# Fitting a nanobody to biotin carboxyl carrier protein

How do you grip a small protein surface that mixes oily patches, charged side chains and exposed backbone? Nonpolar groups gain from being covered, but polar groups give up water when buried and need a new partner in exchange. That is the problem posed by our target, a bacterial biotin carboxyl carrier protein of acetyl-CoA carboxylase.

Target sequence: MVGTFYSAPEPGADPYVKAGSRVAAGQVVCIIEAMKIMNEIEAEVAGLVREVCVENAQPVEFGQPLFRVDPHG

Starting nanobody: QVQLQESGGGLVQPGGSLRLSCAASGSISSMARMGWYRQPPGKQREWVATIFRSGFIRYADSVKGRFAISRDNAKNTVYLQMNDLKPEDTAVYYCNAEDSRGNSWGQGTQVTVSS

Predicted complex (target, then binder):
């Protein structure tokens, strides 16, 4: 386990993105908490979010996919 | 799910202080994040502060420097120390706890700052 995935900026808040959301490059899409460090994760490309692969507050591992984004969607 | 109960609200003059408590029915050391929201009269609920399991803390800009969130894992309680209170801080304050199963919310405690 590398860290904890958070889909929303704060507990109880709406998620940054969900399936069907359109994202811009540089847009924050989740938070990963690891080794007492908080990282806001940005979309690398613009596109349509097809899937959010991890549920909120779940552990994630190195290399685990977090989102599927369609740059042409 | 954990049950949460807020306390410590009341009536206070501008410039005053209050400390809110949020007692949990179970261990808070396993909660991913805990936080405070507030709902001003006639307005939507707004985020105030969050404390992460790791101890990392975030605040809304409107309260930064005046409010302090903390927790006591041994007492299963999260606190919100509110200093230099202003009329715009008047709201019902809600405690929130998050784990992998979802979010738990308290019933709220009223804070009134009268000018």
């Amino acid at each position: 386990m590398v860290g904890t995935f958070y889909s929303a900026p704060e507990p109880g808040a709406d998620p940054y993105v969900k399936a069907g959301s359109r994202v811009a490059a540089g847009q924050v899409v989740c938070i990963i908490e690891a080794m007492k460090i908080m990282n806001e994760i940005e979309a690398e490309v613009a596109g349509l979010v097809r899937e959010v692969c991890v549920e909120n507050a779940q552990p994630v591992e190195f290399g685990q996919p977090l989102f599927r984004v369609d740059p042409h969607g | 799910q954990v049950q949460l109960q807020e306390s410590g609200g009341g009536l206070v003059q501008p410039g005053g202080s209050l400390r809110l408590s949020c007692a949990a029915s179970g261990s808070i050391s396993s909660m991913a994040r805990m936080g405070w929201y507030r709902q001003p009269p006639g307005k939507q609920r707004e985020w105030v502060a969050t404390i992460f399991r790791s101890g990392f803390i975030r605040y809304a800009d409107s309260v930064k420097g005046r409010f302090a969130i903390s927790r006591d894992n041994a007492k299963n309680t999260v606190y919100l120390q509110m200093n230099d209170l202003k009329p715009e801080d008047t709201a019902v304050y809600y405690c929130n706890a998050e784990d992998s199963r979802g979010n738990s919310w308290g019933q709220g405690t009223q804070v009134t700052v009268s000018s």

Every structure and every change in binding here comes from computation, not measurement. Residues are numbered sequentially along each chain, without an antibody numbering scheme.

The site centres on a target loop running from A8 to A13, with Y6 and M38 on nearby strands. In the starting model, the binder's R33, in CDR1, lies against target Y6, E10 and P11 and hydrogen-bonds to the backbone of A8 and P9. The binder's CDR2 covers target E33, K36 and M38, while its CDR3 reaches P11, G12 and N56. Binder framework residues Y37 and W47 also meet the target loop.

Each round edits the incumbent, the best design so far, and is judged against it.

## Round 1: R to Y at position 58, N to Q at 96, E to D at 98

What would you expect these edits in CDR2 and CDR3 to do to binding?

Prediction: They probably weaken it greatly.

The binder's R58 forms salt bridges with target E10 and E40, which neutral tyrosine cannot replace. The other edits alter the reach of side chains resting on target P11. No reliable pose emerges, so the cause is uncertain, and the starting design stays.

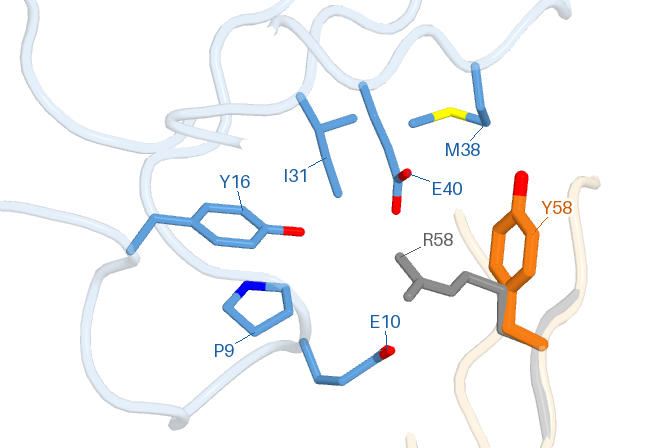
R to Y at position 58, overlaid on the earlier pose near target P9, E10 and E40, with the old side chain gray, the new one orange and target residues blue. In every panel, a dashed line is a polar contact in that particular model; the text goes by what most predictions agree on, which may be fewer bonds.

## Round 2: A to L at position 32, F to W at 56, N to D at 103

Can you explain how an edit in each CDR affects binding?

Prediction: Together they impair it severely.

In the incumbent, binder A32 touches target Y6, F56 rests on target M38, and N103 hydrogen-bonds to the backbone of target G12. Extra bulk, or a negative charge beside that backbone, could be responsible, but the model cannot place this variant dependably.

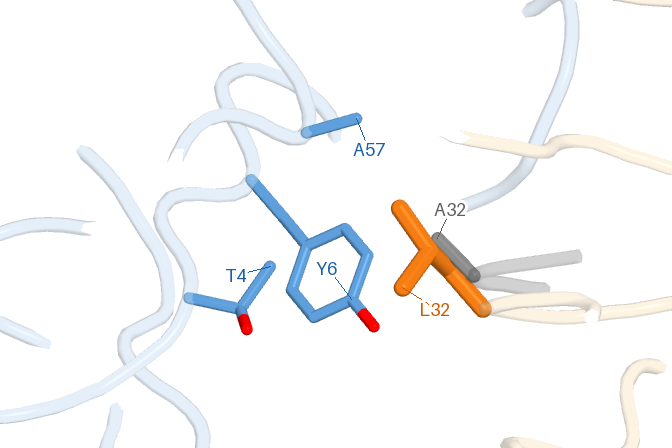
A to L at position 32, near target T4, Y6 and A57.

## Round 3: A to L at position 32, F to V at 52

What does this pair do to affinity?

Prediction: It lowers affinity sharply.

The binder's F52 spans target Y6, E33 and M38. Valine is too short to cover as much, and the longer leucine at 32 may not compensate. With the pose again uncertain, neither edit can be blamed alone.

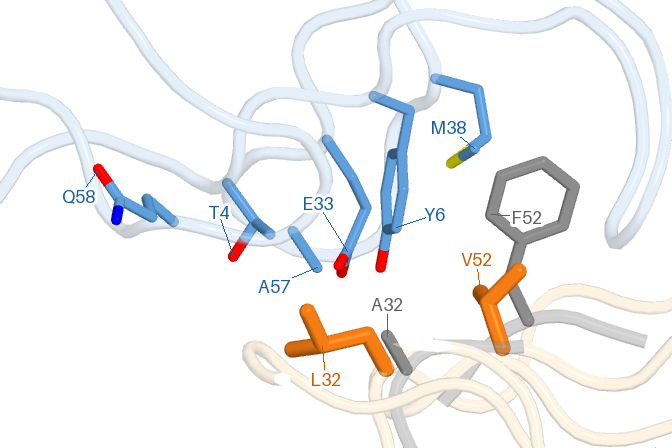
A to L at position 32 and F to V at 52, near target Y6, E33, M38 and A57.

## Round 4: F to V at position 52, N to I at 96, S to V at 100

How would you expect binding to respond to these small aliphatic side chains?

Prediction: It probably strengthens greatly, and this design becomes the incumbent.

Binder V52 retains only the contact with target M38. I96 replaces a polar amide on target P11, and V100 settles against target A57 and Q58, which serine only grazed. The binder's Y37 also closes onto P11 and G12.

Better nonpolar cover plausibly outweighs some polar losses: binder W47's hydrogen bond to target E10, S54's backbone bond to target E33, and R58's salt bridge to target E40. Valine at 52 also appeared in round 3, so its company matters.

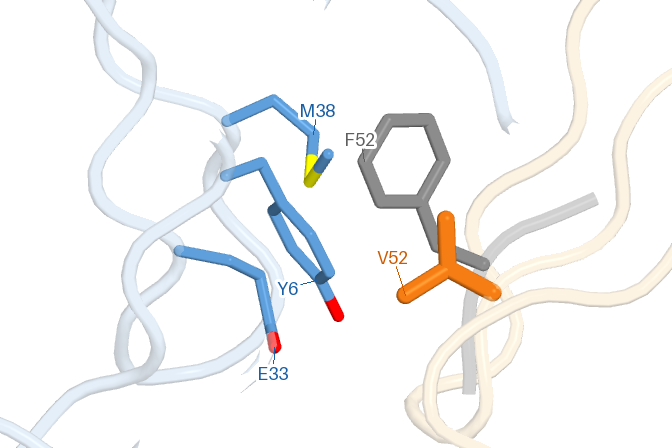
F to V at position 52, near target Y6, E33 and M38.

## Round 5: R to T at position 53, R to S at 58, V to I at 100

What happens to binding with two fewer arginines and a larger residue in CDR3?

Prediction: It is impaired.

Binder R53 only brushes target T4, and threonine makes no lasting contact. S58 exchanges the salt bridge to target E10 for a hydrogen bond, while I100 touches target A57 but no longer packs against Q58. Either of these last changes could explain the loss.

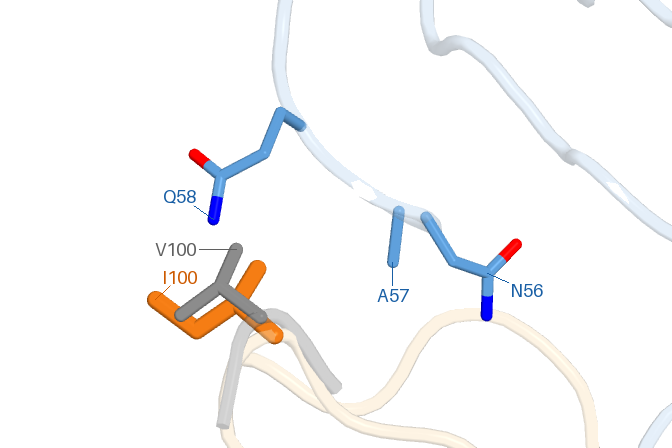
V to I at position 100, near target N56, A57 and Q58.

## Round 6: R to K at position 33, V to G at 52, I to V at 96

What does trimming these side chains do to affinity?

Prediction: It lowers affinity steeply.

Lysine keeps the charge of binder R33 but lacks its flat guanidinium group, which can donate hydrogen bonds in several directions. The other edits remove material that covers target M38 and P11. Each is a suspect, and there is no trustworthy pose to separate them.

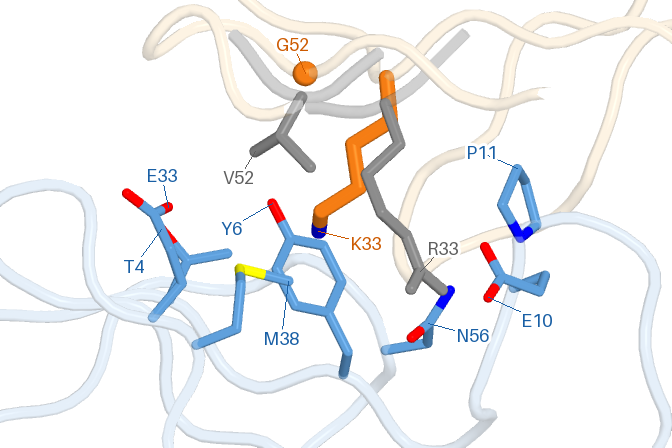
R to K at position 33 and V to G at 52, overlaid on the earlier pose near target Y6, E10, P11 and M38.

## Round 7: A to L at position 32, F to L at 56

What would you expect these two leucines to do to binding?

Prediction: They probably strengthen it, giving a new incumbent.

Binder L32 keeps the contact with target Y6 and extends to A57, while L56 still covers target M38. Binder V100 trades packing on target Q58 for a hydrogen bond through its backbone, and S54 loses its remaining bond to target E33.

Leucine's extra reach at 32 may be the gain, although the edits are not tested apart. Its poor showing in rounds 2 and 3 suggests that it depends on the surrounding residues.

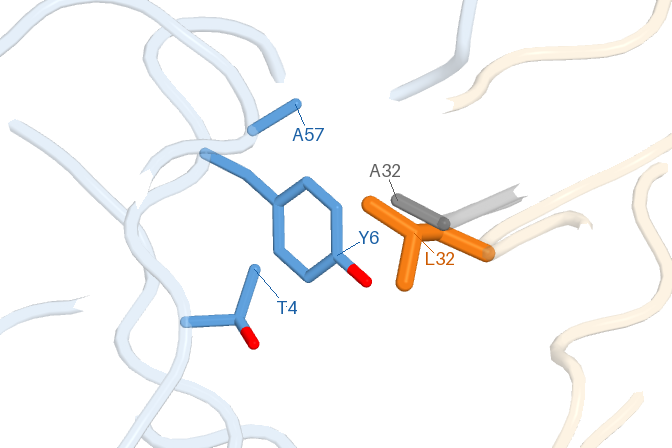
A to L at position 32, near target T4, Y6 and A57.

## Round 8: R to I at position 33, V to I at 52, V to D at 100

Can you explain the effect of two isoleucines and an aspartate on binding?

Prediction: They impair it severely.

Isoleucine's side chain cannot replace binder R33's hydrogen bonds to the target backbone. Position 52 also grows beside target M38, and 100 brings a charge toward target Q58. The pose is unresolved, so these remain possible causes only.

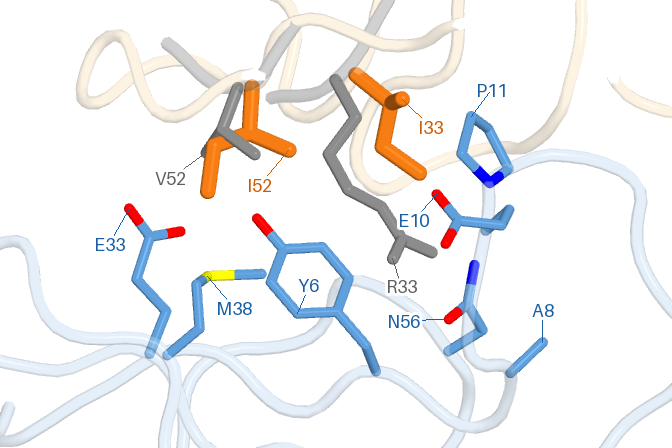
R to I at position 33 and V to I at 52, overlaid on the earlier pose near target Y6, A8, P11 and M38.

## Round 9: R to K at position 33, S to I at 54

What do these edits in CDR1 and CDR2 do to affinity?

Prediction: They lower it sharply.

Isoleucine adds bulk where binder S54 meets target K36, and no convincing pose results. The lysine at 33 is shared with round 6, which suggests that positive charge alone cannot stand in for arginine.

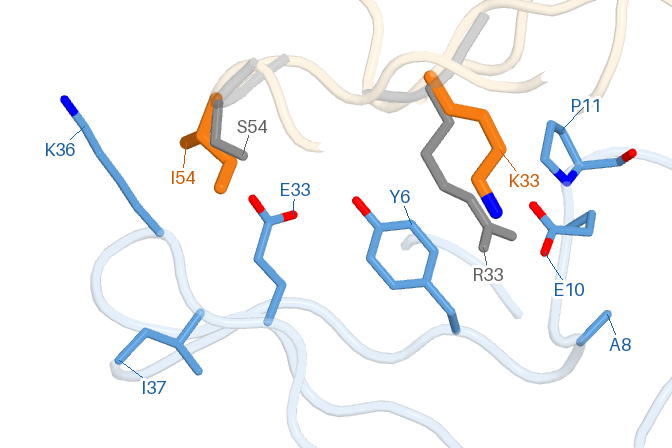
R to K at position 33 and S to I at 54, overlaid on the earlier pose near target A8, E10, P11 and K36.

## Round 10: R to L at position 33, I to M at 96, E to P at 98

How would you expect these nonpolar replacements to change binding?

Prediction: They probably weaken it greatly.

All three original side chains rest on target P11. Binder R33 also bonds to the target backbone, and E98 to target N56. The replacements are oily but cannot make those bonds, which may be why the model finds no settled complex.

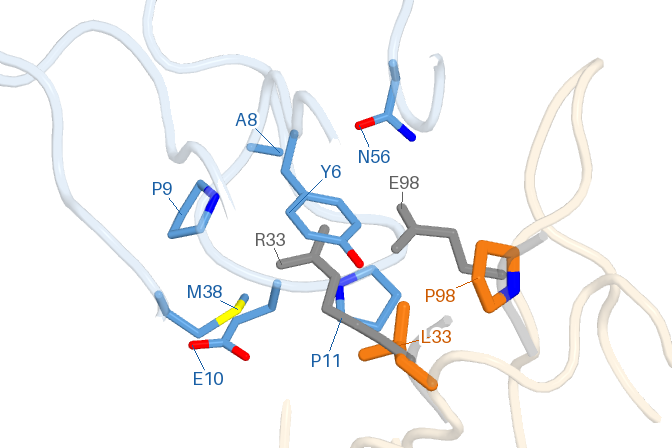
R to L at position 33 and E to P at 98, overlaid on the earlier pose near target Y6, P9, P11 and N56.

## Round 11: V to Y at position 52, I to N at 96, R to Y at 101

What happens to binding with two tyrosines and the original asparagine?

Prediction: It is badly impaired.

Binder R101 has no lasting target contact to lose. Likelier causes are the polar residue returning to target P11, or a large ring beside M38 fitting poorly now that other positions have changed. The model offers no reliable pose to check.

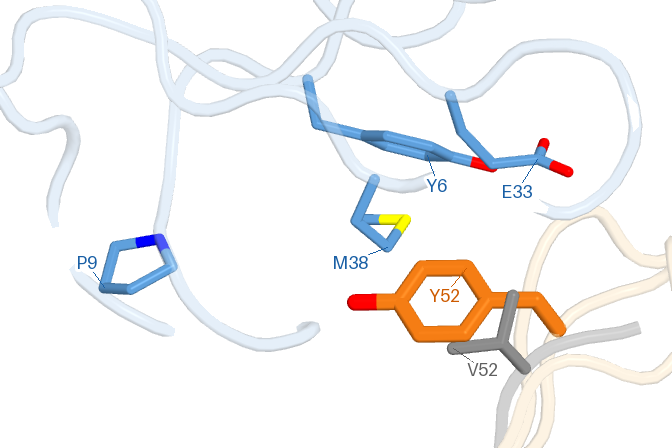
V to Y at position 52, near target Y6, E33 and M38.

## Round 12: L to A at position 32, V to S at 100

What does restoring these starting residues do to affinity?

Prediction: It lowers affinity.

Binder A32 still touches target Y6 but no longer reaches A57, and S100 loses the backbone bond to target Q58. Binder S54 regains a bond to target E33 and L56 picks up target K36 and I37, apparently without making up the difference. This supports L32 and V100 as a pair.

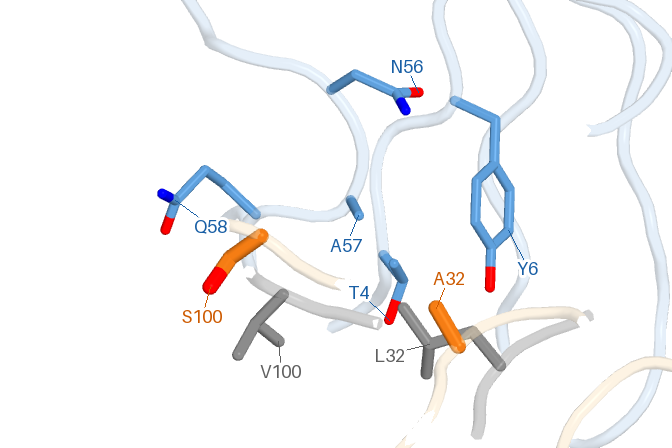
L to A at position 32 and V to S at 100, near target Y6, A57 and Q58.

## Round 13: R to E at position 33, N to V at 103

What would you expect this charge reversal and valine to do to binding?

Prediction: They probably weaken it greatly.

Binder N103 now only skims target G12, so position 33 is the stronger suspect. Glutamate there cannot donate arginine's hydrogen bonds and would bring negative charge near target E10. The variant has no dependable pose.

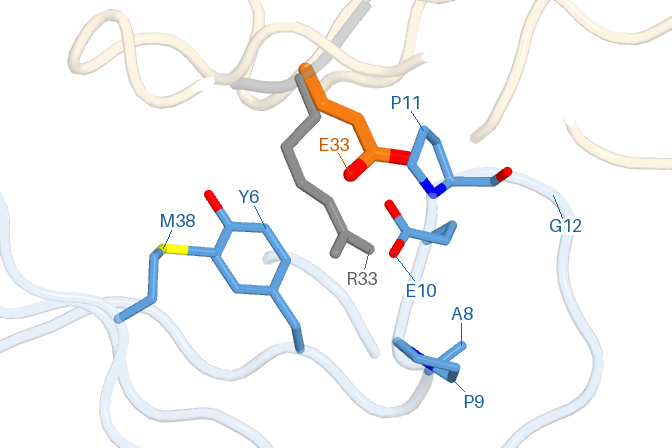
R to E at position 33, overlaid on the earlier pose near target A8, P9, E10 and P11.

## Round 14: L to R at position 32, S to D at 54, R to P at 58

Can you explain how this reshuffling of charges affects binding?

Prediction: It impairs binding severely.

Binder R32 finds contacts, lying against target T4 and Y6 and bonding to the backbone of A57. But D54, though still touching target K36, sits near the like charge of target E33, and P58 gives up the salt bridge to target E10. Those electrostatic costs plausibly dominate.

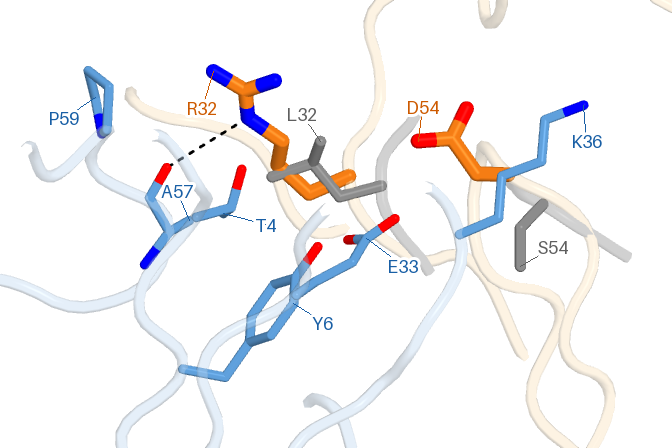
L to R at position 32 and S to D at 54, near target Y6, E33, K36 and A57.

## Round 15: E to A at position 98, N to P at 103

What do these CDR3 edits do to affinity?

Prediction: They lower it steeply.

Alanine removes most of the side chain with which binder E98 covers target Y6 and P11 and bonds to N56. Proline at 103 could also distort the binder's loop. The pose is too uncertain to tell which matters more.

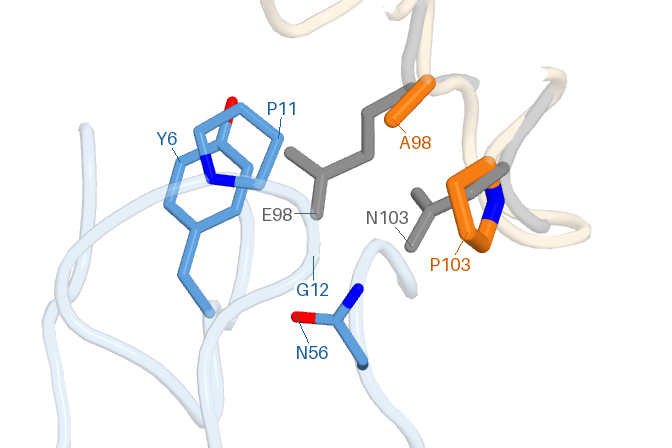
E to A at position 98 and N to P at 103, overlaid on the earlier pose near target Y6, P11, G12 and N56.

## Round 16: S to K at position 54, L to I at 56, N to S at 103

How would you expect binding to respond to these edits in CDR2 and CDR3?

Prediction: It probably weakens.

Binder K54 still touches target K36, I56 adds target I37 to its M38 contact, and S103 remains marginal at target G12. The contacts do not explain the drop, though putting one lysine beside another may carry a cost.

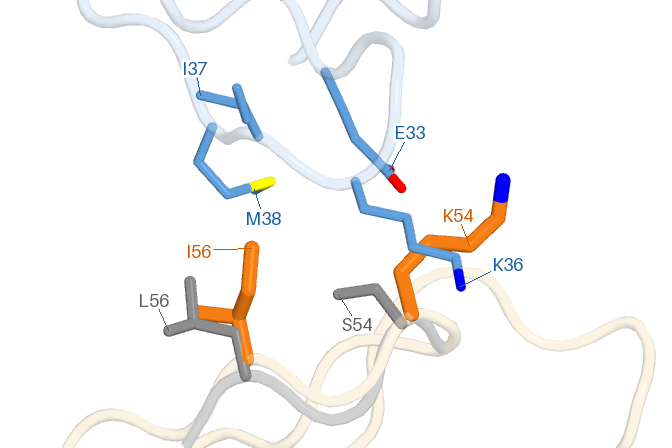
L to I at position 56 and S to K at 54, near target K36, I37 and M38.

## Round 17: S to G at position 54, I to T at 96

What happens to binding with these smaller residues?

Prediction: It is impaired.

Binder G54 nearly loses touch with target K36. T96 still meets target P11, but binder Y37 no longer packs against P11 and G12, although W105 gains contact with G12. Threonine is branched like isoleucine but smaller and more polar, so it may cover the proline less well.

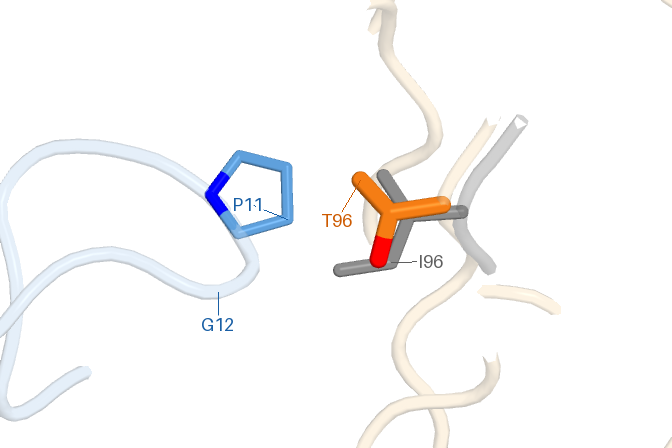
I to T at position 96, near target P11 and G12.

## Round 18: V to H at position 52, I to L at 96, V to H at 100

What do two histidines and a leucine do to affinity?

Prediction: They lower it.

Binder H52 keeps target M38 and, along with S54, gains a hydrogen bond to target E33. L96 still covers target P11, and H100 retains the backbone bond to target Q58. However, binder R33 loses its bond to the backbone of target A8, so the gains at the edge may come at the centre's expense.

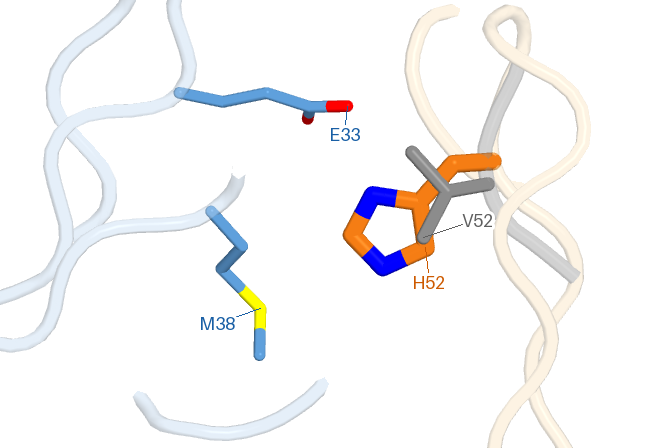
V to H at position 52, near target E33 and M38.

## What this target wants

The best design is the incumbent from round 7. It carries L32, V52, L56, I96 and V100, has a confidently modelled interface, and is predicted to bind far more strongly than the start.

Final nanobody: QVQLQESGGGLVQPGGSLRLSCAASGSISSMLRMGWYRQPPGKQREWVATIVRSGLIRYADSVKGRFAISRDNAKNTVYLQMNDLKPEDTAVYYCIAEDVRGNSWGQGTQVTVSS

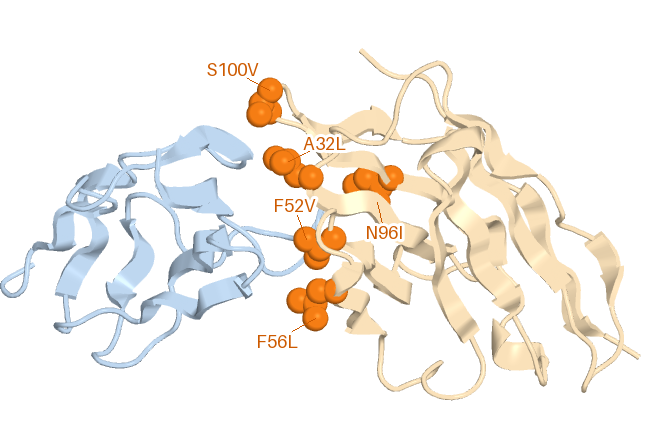
The whole final complex, with the target pale blue, the binder pale orange and side chains that differ from the start as orange spheres.

Every round combines edits, so advice on single positions is an inference. The predictions favor keeping arginine at binder position 33, where it both covers target Y6 and P11 and bonds to the loop backbone. Every variant that replaces it lacks a reliable pose. They also favor binder R58 opposite target E10 and E98 reaching target N56. Binder Y37, W47 and T50, never edited, complete the hold on the loop.

Around these polar contacts, the predictions favor moderate aliphatic side chains on the binder: I96 on target P11, L32 across target Y6 and A57, V52 and L56 on target M38, and V100 beside target Q58. Small, neutral serine appears to suit position 54, near the opposite charges of target E33 and K36.

They disfavor stripping the binder's polar contacts at 33, 58 and 98, placing acids near target E10 or E33, and enlarging the rings over M38. Extra hydrogen bonds to target E33 do not by themselves bring better predicted binding, and an edit that disappoints in one combination can belong to the best design in another.